# Side-chain replacements in a minibinder against a Deinococcus AIG2-like protein

The target is a gamma-glutamylcyclotransferase AIG2-like domain-containing protein from Deinococcus.

Target sequence: MMDLPAYVFVYGTLKPGYRNYPVALKAGPHDVVGRATLKGFTMFGLSPEFYPGITEGDGVIEGVVLKYHDMDTALPILDELEELHLDPPGYRRDVLTVHLEDGSLLDCIVYIYIRQSRLQQAGIYSIPTGVWQED

Starting binder sequence: MPDFAGLSPELRELLEELRREFPPFRPAFEEFFERFRAWIAAGDTDEEEAVRIIRRFRRRLRILLEYEREREQ

The predicted pose of the binder on its target:
Amino acid sequence: MMDLPAYVFVYGTLKPGYRNYPVALKAGPHDVVGRATLKGFTMFGLSPEFYPGITEGDGVIEGVVLKYHDMDTALPILDELEELHLDPPGYRRDVLTVHLEDGSLLDCIVYIYIRQSRLQQAGIYSIPTGVWQED
Amino acid sequence: MPDFAGLSPELRELLEELRREFPPFRPAFEEFFERFRAWIAAGDTDEEEAVRIIRRFRRRLRILLEYEREREQ
Repeated sequence: MMDLPAYVFVYGTLKPGYRNYPVALKAGPHDVVGRATLKGFTMFGLSPEFYPGITEGDGVIEGVVLKYHDMDTALPILDELEELHLDPPGYRRDVLTVHLEDGSLLDCIVYIYIRQSRLQQAGIYSIPTGVWQED
Repeated sequence: MPDFAGLSPELRELLEELRREFPPFRPAFEEFFERFRAWIAAGDTDEEEAVRIIRRFRRRLRILLEYEREREQ
């Protein structure tokens, strides 16, 4: 059994100061490690949902790394928000390497959008900057 | 008030339930409904996905409301 990292890379509504950050707080005690980037993905937004997804691509995603003190407790709460239990699910969980601002590398849990039926419908818009903004 | 005319009875009922359940989140509901109507009007959508989107939005609001209640205690 592979141990999961204590780190999660959040790039959307769970970022500190964003509308679902209270869910990250409810998931348990954590430190905000800092800003980071994930290479090799492209970002899009979903309307009417008003949250982002990412899929493999040629872009760079900006986000924030959170370090949970007890990831085993936090993970089910985060998974529920990302609809991993739906059929078909909205996101999958992966472990990917991100680049911290100081250039160091860190392996983090990342949620990758996978609901293909939704992607074929209206309301998918590109976010070429790779930066989710709510203001 | 948002105009729900032209939506199926099932969708209208879900939206009315949402509106009644979350008075403290009224601005968020109005913004969601504006986006939702635009999405329906764009076409190339289906009712099954529409129901999922409404239910996800409702579940998220329930989580946020529950968090705020717990924090106030």

All structures and outcomes described here are computed predictions, with no experimental check.

## I53L + E66D

Predicted affinity falls with I53L + E66D, both in the binder's third helix. Leu53 lies against target Pro48 and Glu49, as isoleucine does, while the shorter Asp66 only grazes target Lys26, with which Glu66 forms a salt bridge. The lost ion pair is a plausible cause, although the altered branching at position 53 may also matter.

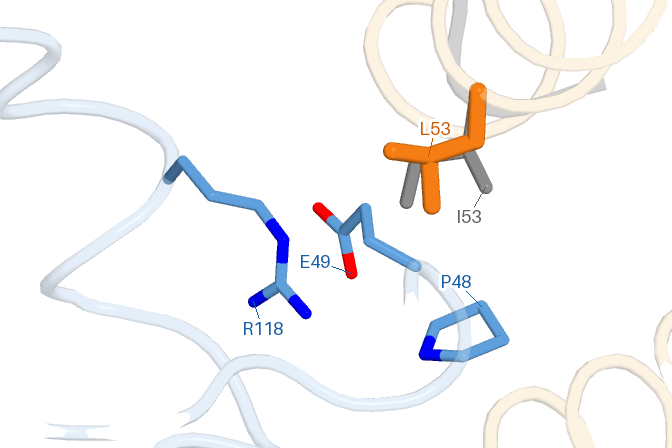
I53L beside target Pro48, Glu49 and Arg118, with the old side chain in gray, the new one in orange and target residues in blue. Throughout, dashed lines are the polar contacts of just the one model drawn; a bond that most other predictions lack is treated as absent in the text.

## R35E + E49L

With R35E + E49L, the modelled interface deteriorates sharply. In the parent sequence, Arg35 in helix 2 hydrogen-bonds to the backbone of target Pro48 and rests on Pro48 and Phe50, while binder Glu49 in helix 3 pairs with target Arg115. The candidate reverses one charge and removes the other. It cannot be placed reliably on the target, so its new contacts are unknown.

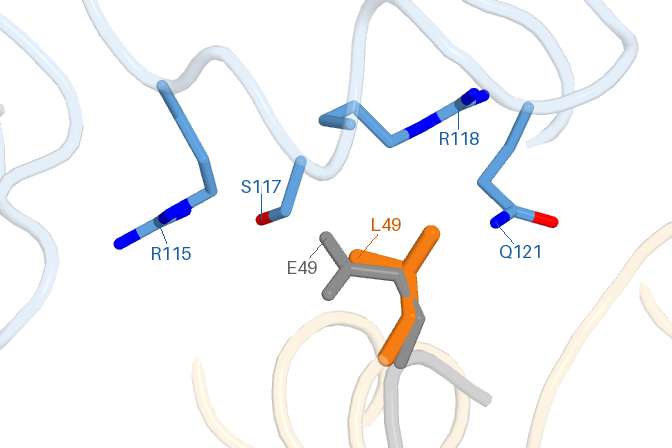
E49L with target Arg115, Ser117, Arg118 and Gln121.

## W39S + D46Q

Predicted affinity is far lower for W39S + D46Q. Binder Trp39, in helix 2, covers target Pro48, Arg118 and Ala122 and hydrogen-bonds to the Ala122 backbone; the binder's loop residue Asp46 hydrogen-bonds to target Gln121. No dependable arrangement emerges for the candidate. Serine probably leaves too much of the ring's space empty, but its effect cannot be separated from that of Gln46.

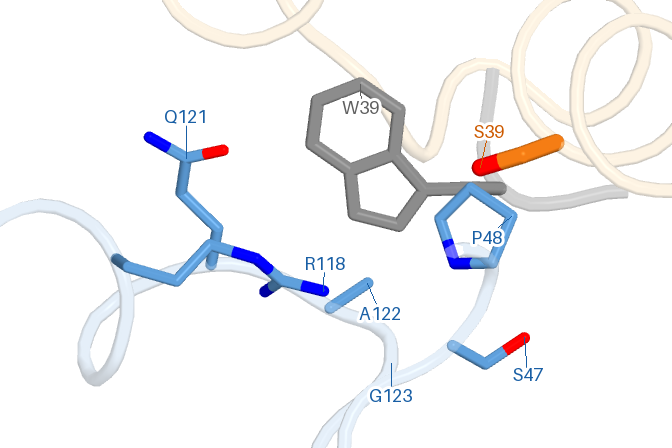
W39S among target Pro48, Arg118, Gln121 and Ala122.

## E49M + R59N

The helix 3 pair E49M + R59N leaves predicted affinity about level, and the parent sequence is retained. Met49 gives up the salt bridge to target Arg115 but lies along Arg115, Ser117, Arg118 and Gln121. Asn59 loses the bridge to target Glu83, and binder Arg52 loses its own to target Glu49 and Glu83. Methionine's packing, and relief of the repulsion between Arg52 and target Arg118, may offset these losses.

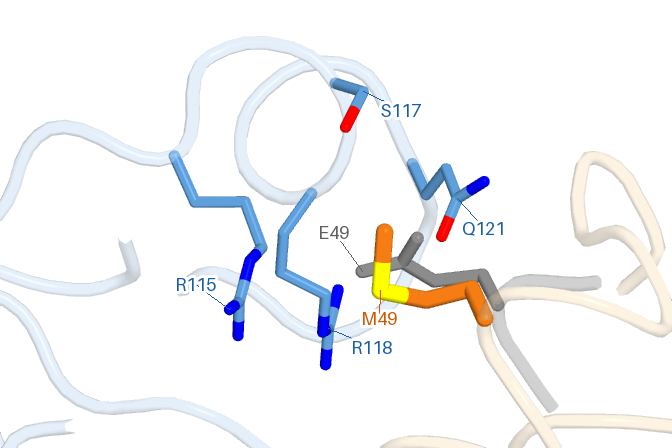
E49M alongside target Arg115, Ser117, Arg118 and Gln121.

## F32L + R56N

Predicted affinity falls steeply with F32L + R56N. In helix 2, Leu32 scarcely reaches target Pro48, on which Phe32 rests. In helix 3, Arg56 forms a salt bridge with target Glu83 and hydrogen bonds to Tyr51 and the Leu81 backbone, whereas Asn56 merely touches Glu83. Binder Arg35 also loses its hydrogen bond to Pro48. Either shortened side chain could account for the decline.

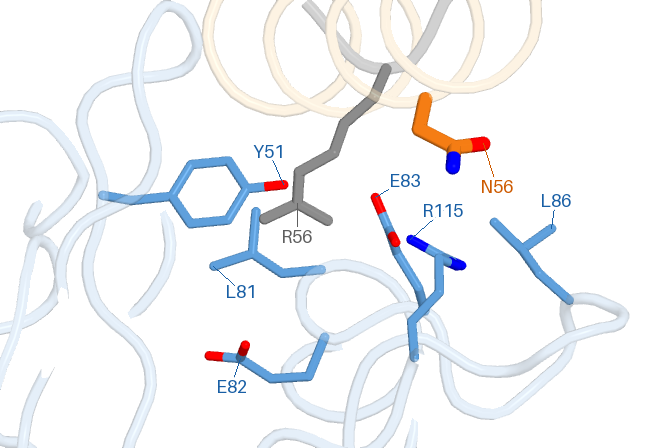
R56N near target Tyr51, Leu81 and Glu83.

## R59N

On its own, R59N makes no appreciable difference to predicted affinity and is not adopted. Binder Arg59 pairs with target Glu83, while asparagine finds no lasting partner. The bridge appears dispensable, perhaps because binder Arg52 and Arg56 engage the same carboxylate.

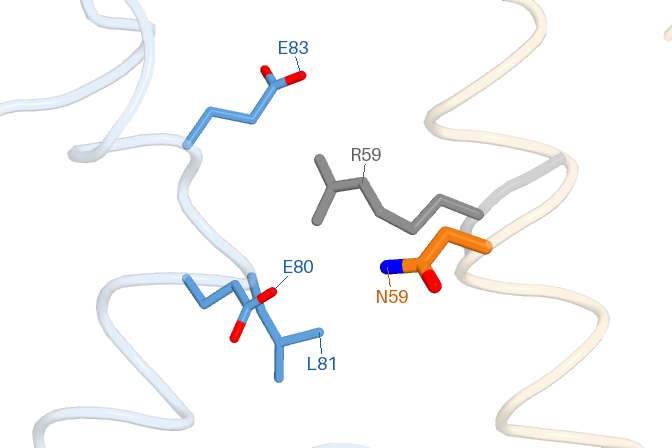
R59N with target Glu80, Leu81 and Glu83.

## R59A

Predicted affinity is essentially unchanged by R59A, so the parent sequence stays. Alanine drops the bridge to target Glu83 and makes no stable contact in its place. Since a methyl group serves about as well as an amide or a guanidinium, this binder position seems to contribute little here.

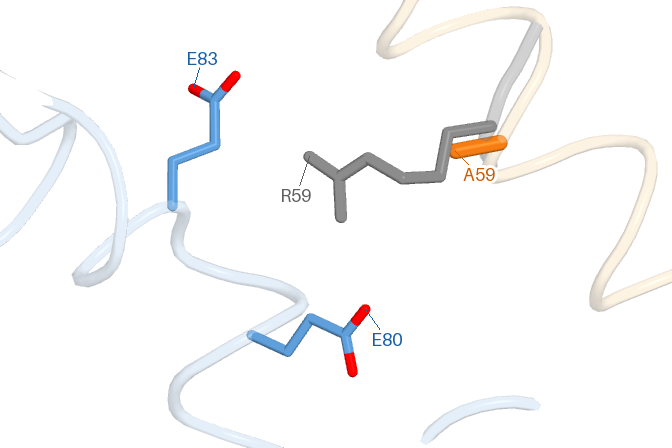
R59A opposite target Glu80 and Glu83.

## W39F + I53R

The modelled interface deteriorates markedly under W39F + I53R. Phe39 still meets target Pro48 and Ala122 but loses Arg118 and the hydrogen bond to Ala122. Arg53 exchanges isoleucine's nonpolar packing for a salt bridge to target Glu49 and a bond to the Ser47 backbone, bringing its positive charge near target Arg118. Binder Arg35 also loses its Pro48 hydrogen bond and Phe50 contact. Repulsion and crowding may outweigh the new polar contacts, though this pair isolates neither replacement.

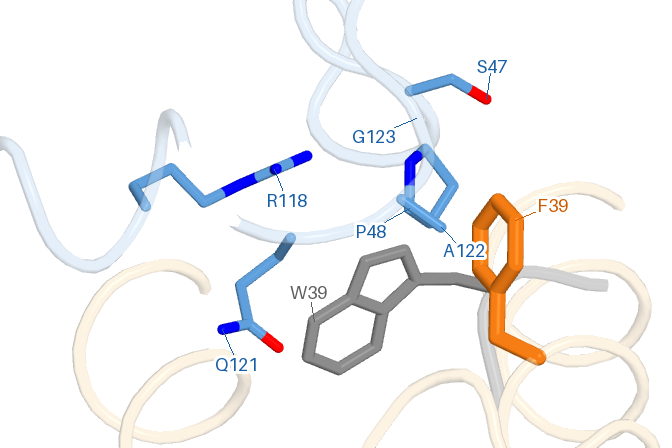
W39F beside target Ser47, Pro48, Arg118 and Ala122.

## I63Q

With I63Q in helix 3, predicted affinity holds roughly steady, and the replacement is not kept. Binder Ile63 sits on target Val23, whereas the polar glutamine only brushes Val23 and Glu80. Binder Arg59 switches its salt bridge from target Glu83 to Glu80, where binder Arg60 joins it, possibly compensating for the lost hydrophobic contact.

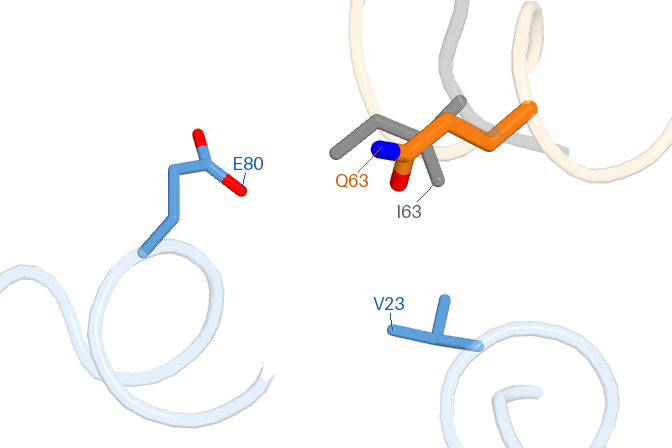
I63Q with target Val23 and Glu80.

## R71L

Predicted affinity rises with R71L, and this candidate becomes the parent sequence. Near the end of helix 3, Arg71 has no persistent contact with the target, but leucine settles against target Pro22 and Leu25. Covering this nonpolar helical patch probably explains the gain. Distant contacts shift too: binder Ile53 now meets target Arg118 while Trp39 leaves it, and binder Arg52 reaches target Pro88 and loses its bridge to target Glu49.

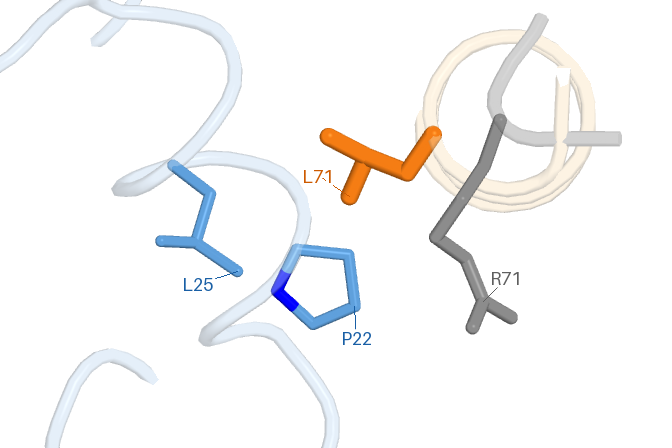
R71L next to target Pro22 and Leu25.

## R52K + E70W

Against the new parent sequence, predicted affinity is lower for R52K + E70W, both in helix 3. Arg52 lies against target Pro88 and Arg115, despite the latter's like charge, and lysine maintains neither contact. Trp70 leans on target Lys26 but cannot reproduce glutamate's salt bridge. Binder Glu49 also loses its polar bonds to target Arg115 and Ser117, so the cost may arise at either end of the helix.

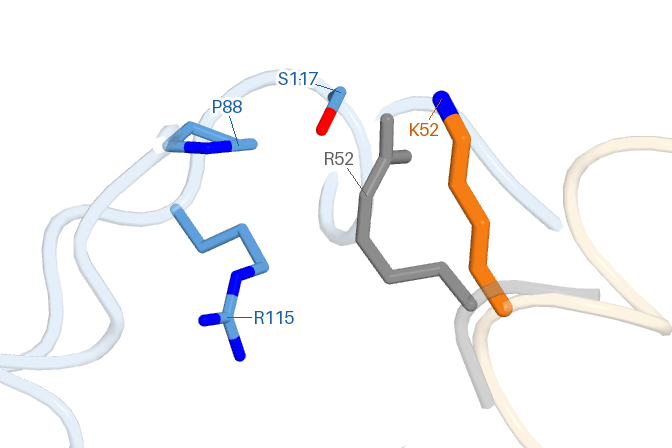
R52K near target Pro88, Arg115 and Ser117.

## E49D

The modelled interface deteriorates with E49D alone. Binder Glu49 forms a salt bridge with target Arg115, hydrogen-bonds to Ser117 and lies against Arg118 and Gln121. Aspartate, one methylene shorter, engages only Gln121. Given that uncharged methionine is tolerated in an earlier pair, reach appears to matter more here than charge alone.

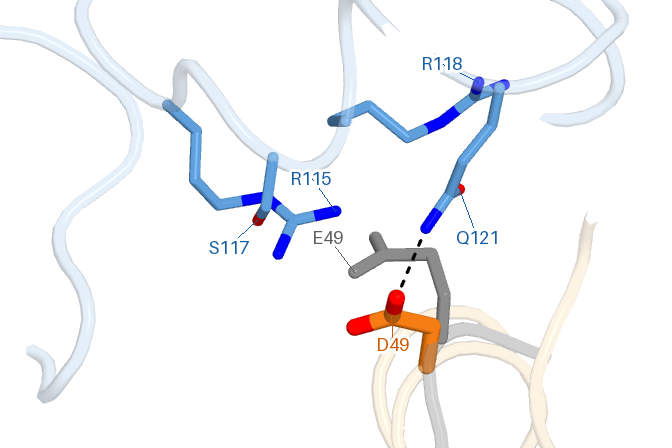
E49D among target Arg115, Ser117, Arg118 and Gln121.

## F36V + W39I

Predicted affinity falls when helix 2 carries F36V + W39I. Val36 still touches target Pro48, as phenylalanine does, but Ile39 keeps only the packing against Ala122, losing Pro48 and the backbone hydrogen bond. Binder Arg35 no longer bonds to Pro48 either. The smaller, β-branched side chains probably enclose this proline less well than the aromatic rings.

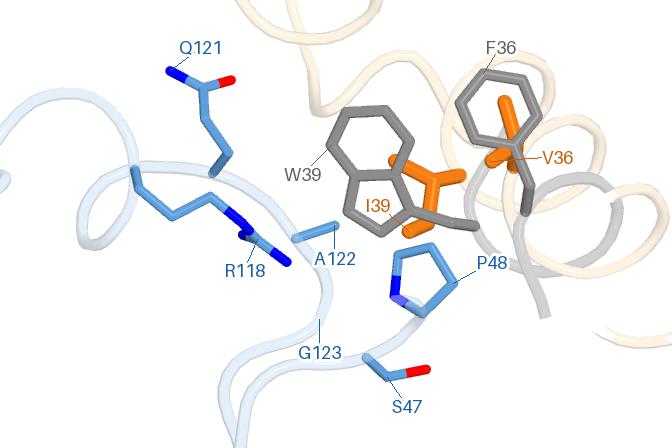
F36V + W39I with target Pro48, Gln121 and Ala122.

## R59L + Y67I

For R59L + Y67I in helix 3, predicted affinity is lower. In the current parent sequence, Arg59 hydrogen-bonds to the backbone of target Glu80 and touches Leu86, while Tyr67 bonds to target Glu80 and lies against Val23, Lys26 and Ile77. Leu59 simply rests on Glu80, and Ile67 on Pro22 and Lys26, so both hydrogen bonds disappear. The earlier tolerance at position 59 points toward the tyrosine, but only tentatively, because Arg59 has since changed partners.

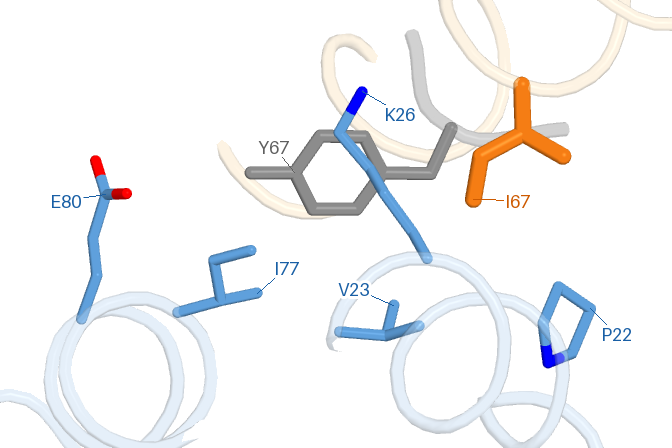
Y67I beside target Pro22, Val23, Lys26, Ile77 and Glu80.

## R35E + I53E

The modelled interface deteriorates severely with R35E + I53E. The replacements remove Arg35, which holds target Pro48 and Phe50, and Ile53, which sits against target Pro48, Glu49 and Arg118. The resulting complex is too uncertain for contacts to be assigned. A carboxylate beside target Glu49 is plausibly unfavorable, and both candidates containing R35E fare very poorly, though neither tests it alone.

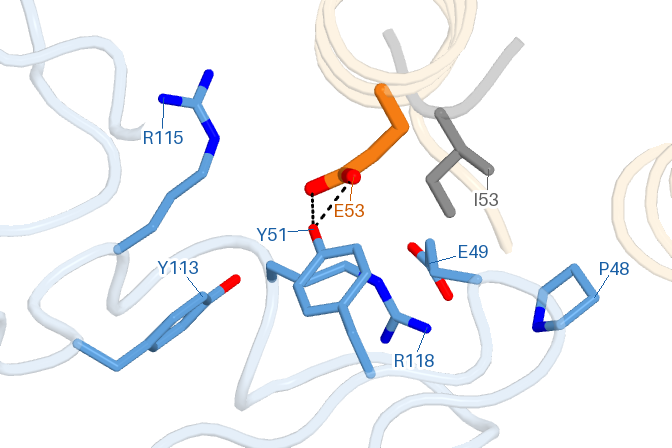
I53E near target Pro48, Glu49, Tyr51 and Arg118.

## A5S + W39F

The modelled interface improves with A5S + W39F, and both replacements enter the parent sequence. Binder position 5, in a loop, has no sustained target contact as either alanine or serine. Phe39 forgoes tryptophan's hydrogen bond to target Ala122 but stays against Pro48 and Ala122 and adds Gln121, while binder Glu49 gains packing on target Ser117.

The phenyl ring may fit this surface better, although an indirect contribution from Ser5 cannot be excluded. The result also suggests that the large loss with W39F + I53R owes more to the arginine, with the caveat that the parent sequences differ.

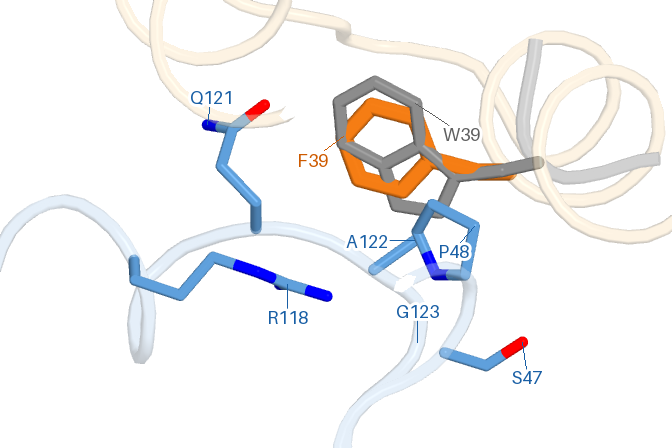
W39F alongside target Pro48, Gln121 and Ala122.

## F36H

Predicted affinity is much lower with F36H. Histidine touches target Pro48 as phenylalanine does, yet the neighboring binder Arg35 loses both its hydrogen bond to the Pro48 backbone and its contact with target Phe50. A smaller, more polar ring probably suits the proline poorly and gives Arg35 less support.

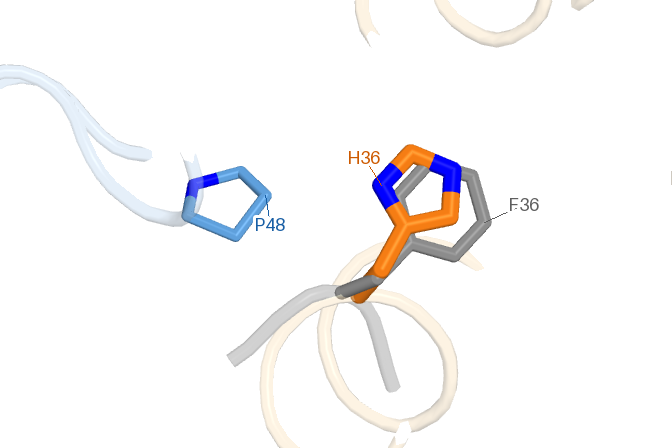
F36H with target Pro48.

## A5S + W39F + R71L

The best design overall carries A5S + W39F + R71L. Its predicted affinity is far higher than that of the starting binder, and its interface is modelled with confidence.

Final binder sequence: MPDFSGLSPELRELLEELRREFPPFRPAFEEFFERFRAFIAAGDTDEEEAVRIIRRFRRRLRILLEYERELEQ

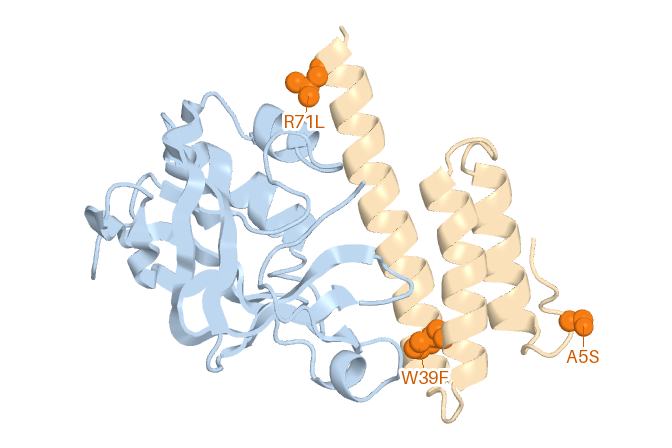
The whole final complex, with the target in pale blue, the binder in pale orange and side chains that differ from the start as orange spheres.

## What the predictions favor

The predictions favor a nonpolar enclosure for target Pro48, built from binder Phe32, Phe36, Phe39 and Ile53, with Arg35 bonding to the proline's backbone. The evidence is most direct for phenylalanine at position 36, since the other positions change only in pairs. At position 39, an aromatic ring appears to suffice without tryptophan's hydrogen bond.

Along helix 3, they favor a side chain at position 49 long enough to reach target Arg115 and Arg118, and probably the retention of Arg52 against target Pro88 and Arg56 against Glu83. Toward the helix end, the favored arrangement has Tyr67 bonding to target Glu80, Glu70 pairing with Lys26 and, most clearly, Leu71 covering Pro22 and Leu25. Binder positions 59 and 63 look more permissive, at least in the starting sequence.

The predictions argue against histidine at binder position 36 and aspartate at 49. With less certainty, they also disfavor an acid at 35, either charge at 53, small or β-branched residues at 39, and a shortened side chain at 56.